An exposed strand edge asks two things of a binder: partners for its backbone hydrogen bonds, and side chains that suit the aromatic, aliphatic and charged groups around it. That was the problem posed by this site on a Pseudomonas phage tail assembly chaperone.

Target sequence: MSKFVKIEGDKVVGLVSCAQDPAYWPDIFEVADDDPRYLVYAAAMQAGQLINDEEVAARAWRDAEIYRVTWLRDRHRDELELSSDTTLSADQYAELLAYIKALRDWPATAGFPAEISRPVVPEWVAGQTP

Starting minibinder, 87 residues: SNENEEELFRVEQPLPSKLTEKEVDGIFPQYKILEKYPELKEKILEFVKNQKKGVMLIEIFRSKDGYIILRGNGEVLLKVPLKEDDQ

Computed backbone of the complex, before any changes:
Amino acid sequence: MSKFVKIEGDKVVGLVSCAQDPAYWPDIFEVADDDPRYLVYAAAMQAGQLINDEEVAARAWRDAEIYRVTWLRDRHRDELELSSDTTLSADQYAELLAYIKALRDWPATAGFPAEISRPVVPEWVAGQTP
Amino acid sequence: SNENEEELFRVEQPLPSKLTEKEVDGIFPQYKILEKYPELKEKILEFVKNQKKGVMLIEIFRSKDGYIILRGNGEVLLKVPLKEDDQ
């Protein structure tokens, strides 16, 4: 079986599904699927795919968590617009905003995507019901 | 497995390598797909321009229900009806 690979400096640096016109793609070559350069590339890409799956799951959790708590922010904003009486204290609201910001910033942190590095939800959030 | 989609073209490249506009113009073999569907070319170039890190994956599929589907890193970027000649 053949693979169609982009080669730079004796390394495979990309993969395409079929032959390409060399006038447009001057660095695509057909190689056997047991070519050592391809095998090194394929192993590295498979390892990166496993890491990418963890990052996808971590982002999905983060997005779901933001969604889960955003109604609290929305309620607080509505209460302020309609009256001075709010369900959350000013301190609780500040903690909520800090939590949402930490969730948004988490993918840029060194601990991402490790579960132990997830931002910690304020304890009082569990007592809130829509 | 048994998808309702047929793969027409796939390219993957770890960054910093980028597809050039010339390479995008020459995507083969399927009937010079981008000449028939110029909106696909525009989306591919936009996706390539905005890609910052990681692996760039571009895929073009034909669905059984009559569409061409463009995906970038797994996300559907564009879905267009097949023209009569491609059905």

All structures and binding effects here were computed from models, not measured. Initially, the binder's first strand paired with target L15 and S17, while its first helix lay against target Y24 and W25. Each round altered the template, meaning the best design so far.

What L19R+E23D produced in the first round was far weaker predicted binding. Both original residues had rested against target W25, and binder E23 had formed a salt bridge with target K6. The variant could not be placed reliably, but arginine's charge or aspartate's shorter reach may have disrupted these contacts.

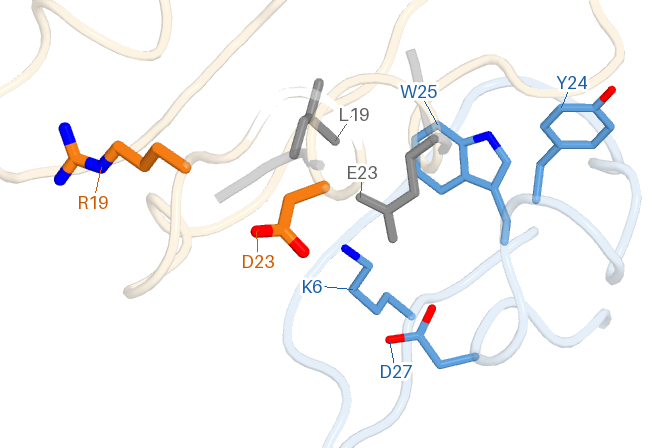
L19R+E23D overlaid on the earlier pose near target K6, W25 and D27, with old side chains gray, new ones orange and target residues blue. These views use one predicted model apiece and draw its polar contacts as dashes; the text follows the consensus of the predictions, so the two can differ.

Relative to the template, N4E+E12I+P14N+V55Y greatly weakened the modelled association. Binder E12, P14 and V55 had together covered target Y41 and M45, whereas binder N4 had no lasting contact. No dependable pose emerged, and disturbing that shared patch was a plausible cause.

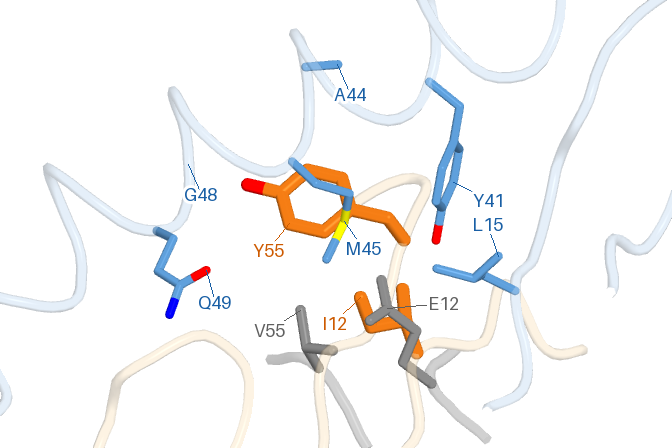
E12I and V55Y near target L15, Y41 and M45.

For E12D+G26A, the predicted outcome was a large loss of affinity. Binder E12 had hydrogen-bonded to target Y41, and binder G26 had grazed target Q20, Y24 and W25. Aspartate may have fallen short, or alanine's methyl may have crowded the helix, but the new geometry was uncertain.

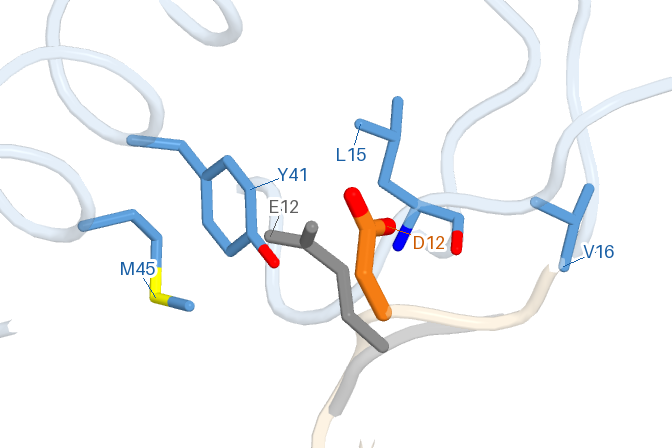
E12D overlaid on the earlier pose near target L15, Y41 and M45.

Taken as a set, V11E+E12R+S17T+K18R appeared to disfavor binding strongly in the model, leaving no clear pose. It put charge where binder V11 had met hydrophobic target V16 and reversed the charge beside target Y41. Those swaps seemed likelier causes than the loop changes, since binder S17 and K18 had only brushed the target.

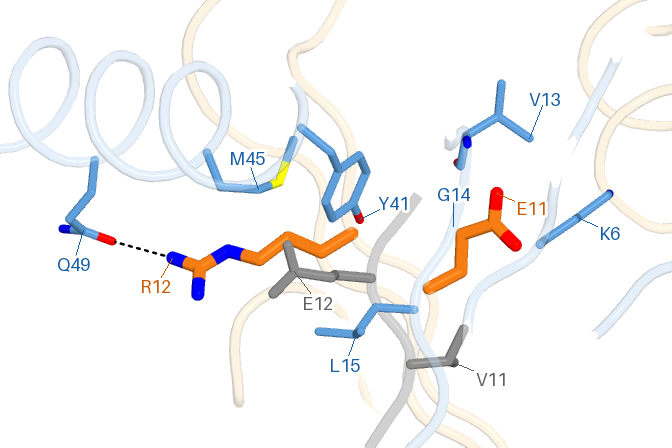
V11E and E12R with target L15, Y41 and M45.

The E12P+Q13K+P14M+L15P variant's predicted grip was far looser than before, and its placement was unresolved. Proline lacks an amide hydrogen, so it could have broken the backbone pairing of binder E12 with target L15. Lysine also brought like charge to where binder Q13 had hydrogen-bonded to target K6.

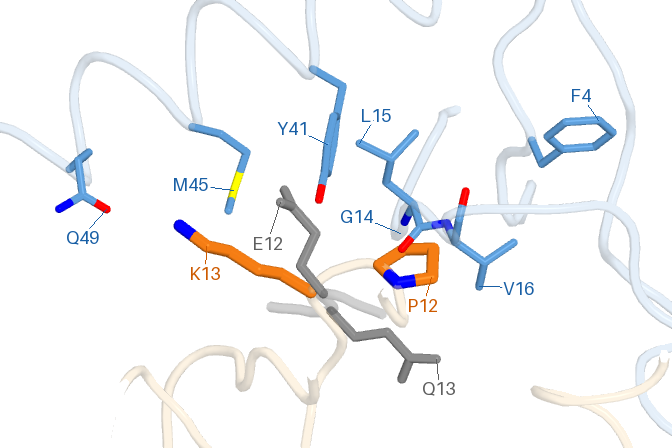
E12P and Q13K overlaid on the earlier pose near target G14, L15 and Y41.

Q13L rendered the binder more potent in the prediction and gave a new template. Glutamine had bonded to target K6 and lain against target G14, while leucine only skimmed target K6, V13 and G14. These contacts did not explain the gain, though partly burying leucine may cost less than stripping water from an amide.

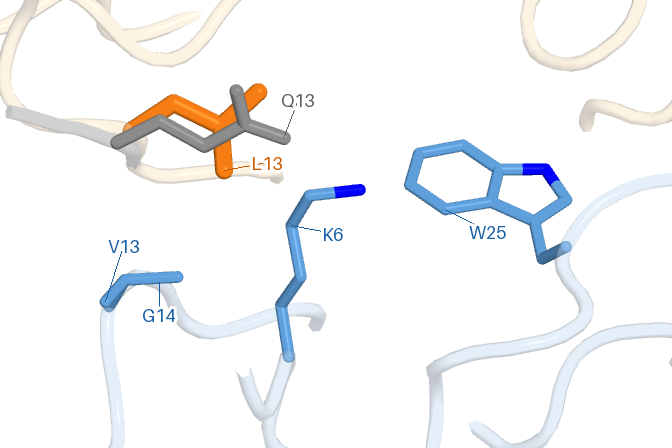
Q13L beside target K6, V13 and G14.

What R10W+E12I produced was weaker computed binding. Tryptophan kept the backbone bonds to target S17 and added packing along target L15, V16 and S17. Isoleucine still paired with target L15 but gave up glutamate's hydrogen bond to target Y41 and its packing against Y41 and M45. Binder P14 also left that pair for target V13. These losses probably outweighed anything tryptophan offered.

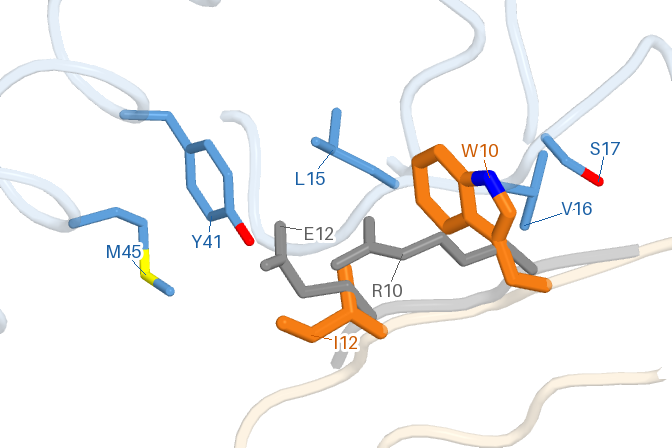
R10W+E12I with target L15, S17, Y41 and M45.

Relative to the template, R10W+P29Q strengthened the predicted association, and both swaps were carried forward. Tryptophan again covered the target strand, this time with binder E12 intact. Unlike the proline, glutamine packed against and hydrogen-bonded to target Y24, while binder I27 gained contact with target W25. Either swap, or both, could have supplied the benefit.

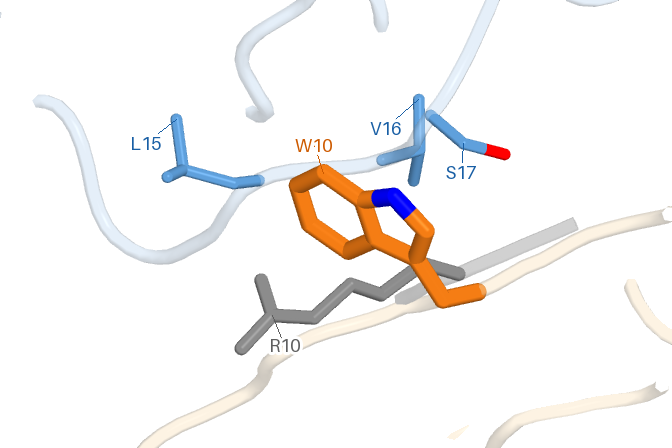
R10W beside target L15, V16 and S17.

For P14A+S17T+L19M+E23D, the prediction was a steep loss of affinity, with no trustworthy pose. Binder P14 had contacted target Y41 and M45, and binder L19 and E23 had met target W25. The recurrence of E23D in a large loss suggested that reaching target K6 required glutamate's length, although binder L19 changed both times too.

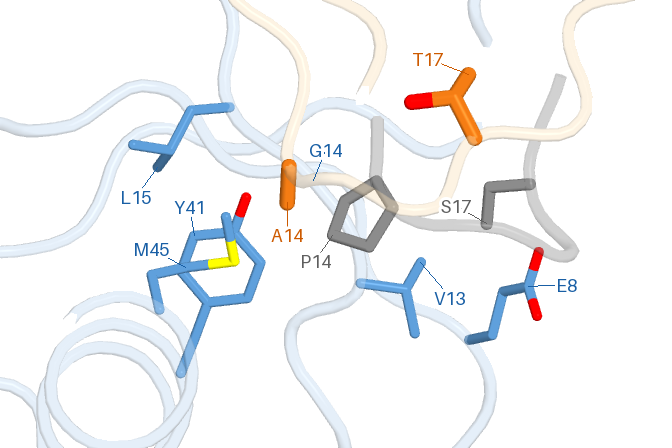
P14A and S17T overlaid on the earlier pose near target E8, V13 and Y41.

Taken together, P14M+I33K appeared binding-neutral in the model, so the template stayed. Methionine, which has the amide hydrogen that proline lacks, formed a backbone bond with target V13 and packed against target Y41, A44 and M45. Binder position 33 remained out of steady contact. Other contacts formed nearby, but binder Y31 lost target C18, perhaps offsetting them.

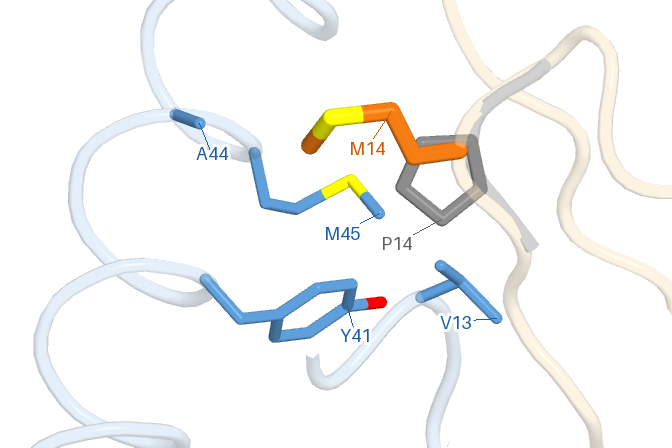
P14M near target V13, Y41, A44 and M45, with the old binder overlaid on the new pose.

The L13N+Q29K variant's modelled grip was looser than before. Asparagine only grazed target K6 and V13, and lysine stayed against target Y24 without glutamine's hydrogen bond. The cost may have come from that lost bond or from an amide lacking a partner at binder position 13.

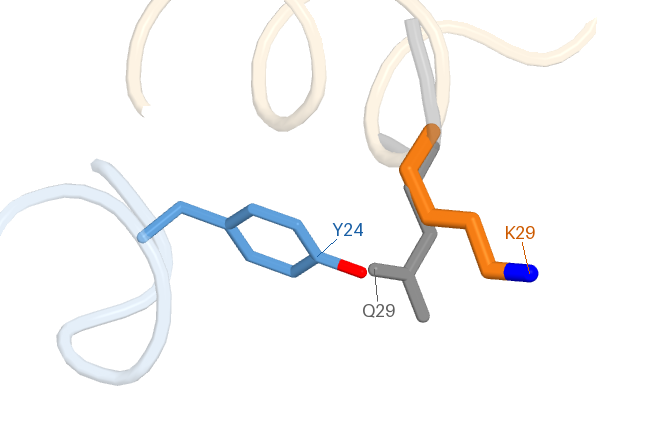
Q29K beside target Y24.

Q29R left the binder about equally potent by prediction and was not adopted. Arginine preserved both the packing and the hydrogen bond with target Y24, suggesting that positive charge was tolerated here but added little.

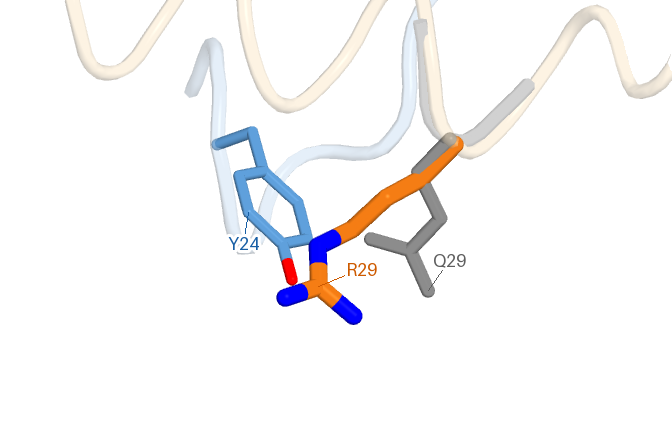
Q29R beside target Y24.

What P14M+L15P+S17V+Y31L produced was tighter predicted binding, and all four swaps entered the template. Methionine again made the backbone bond to target V13, now packing against target V13 and Y41. Valine settled against target K6 and V13, where serine had made only glancing contacts. Binder P15 had no lasting contact, and binder L31 gave up tyrosine's contact with target C18. Better hydrophobic cover of target V13 may have helped, though no swap was isolated.

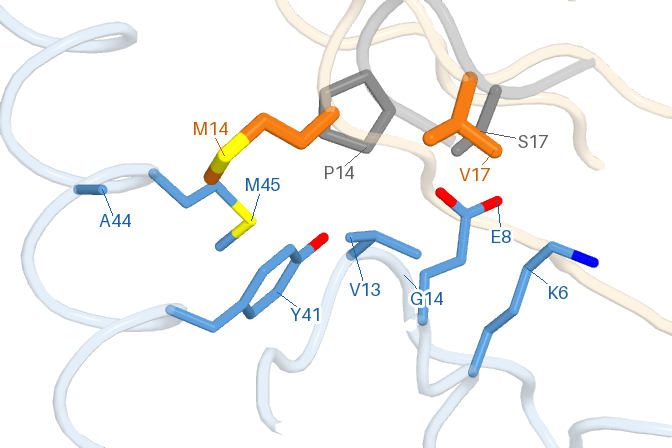
P14M and S17V near target K6, V13 and Y41.

Relative to this template, F9V+L13Q sharply weakened the computed association and left the pose in doubt. Binder F9 had leaned on target W25, which the smaller valine might not reach. L13Q also undid an earlier favorable swap, so both may have contributed.

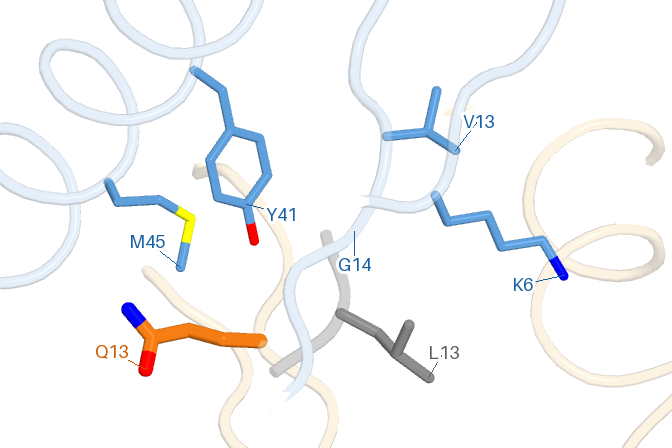
L13Q near target K6, V13, G14 and Y41.

For V17H, the predicted outcome was essentially no change in affinity, and valine stayed. Histidine kept the packing against target V13 but not target K6, suggesting that the latter contact was dispensable at this position.

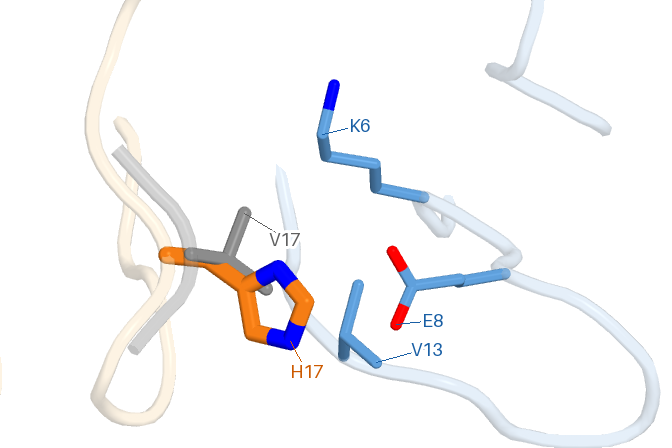
V17H near target K6, E8 and V13.

Taken as a group, V11K+L13Q+Q29I+Q30W appeared to disfavor binding heavily in the model. Binder V11 had packed against target V16, binder Q29 had rested on target Y24, and binder Q30 had hydrogen-bonded to target Q20 and the backbone of target A19. Without a reliable pose, charge at a hydrophobic contact, bulk at a polar one and the loss of binder L13 all remained possible causes.

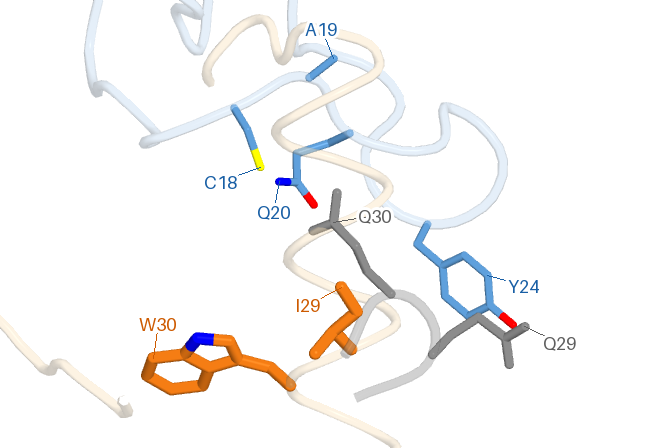
Q29I and Q30W overlaid on the earlier pose near target A19, Q20 and Y24.

The best design overall carried R10W+Q13L+P14M+L15P+S17V+P29Q+Y31L and was predicted to bind far better than the start, with a confidently modelled interface.

Final sequence: SNENEEELFWVELMPPVKLTEKEVDGIFQQLKILEKYPELKEKILEFVKNQKKGVMLIEIFRSKDGYIILRGNGEVLLKVPLKEDDQ

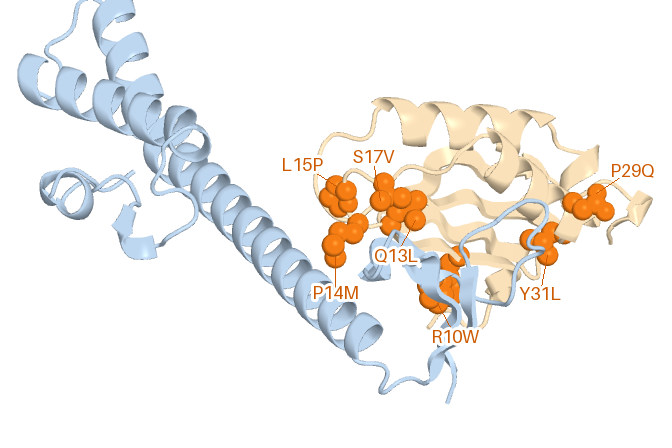
The final complex, with the target pale blue, the binder pale orange and side chains that differ from the start as orange spheres.

The predictions favored a binder whose backbone at positions 10, 12 and 14 paired with target S17, L15 and V13. Hydrophobic side chains lined this stretch, namely binder W10, V11, L13, M14 and V17, although only leucine's benefit was shown alone and histidine served about equally at 17. Among them, binder E12 supplied a polar group long enough to reach target Y41.

Around target Y24 and W25, the favored designs kept the binder's aromatic F9, aliphatic L19 and an E23 that bridged to target K6, with glutamine or arginine at binder position 29 and a hydrogen-bonding glutamine at 30. The changes to avoid, inferred from combined swaps, were charge at binder position 11 or 19, replacement of E12, a polar residue at 13, shorter side chains at 9 or 23, and a bulky aromatic at 30.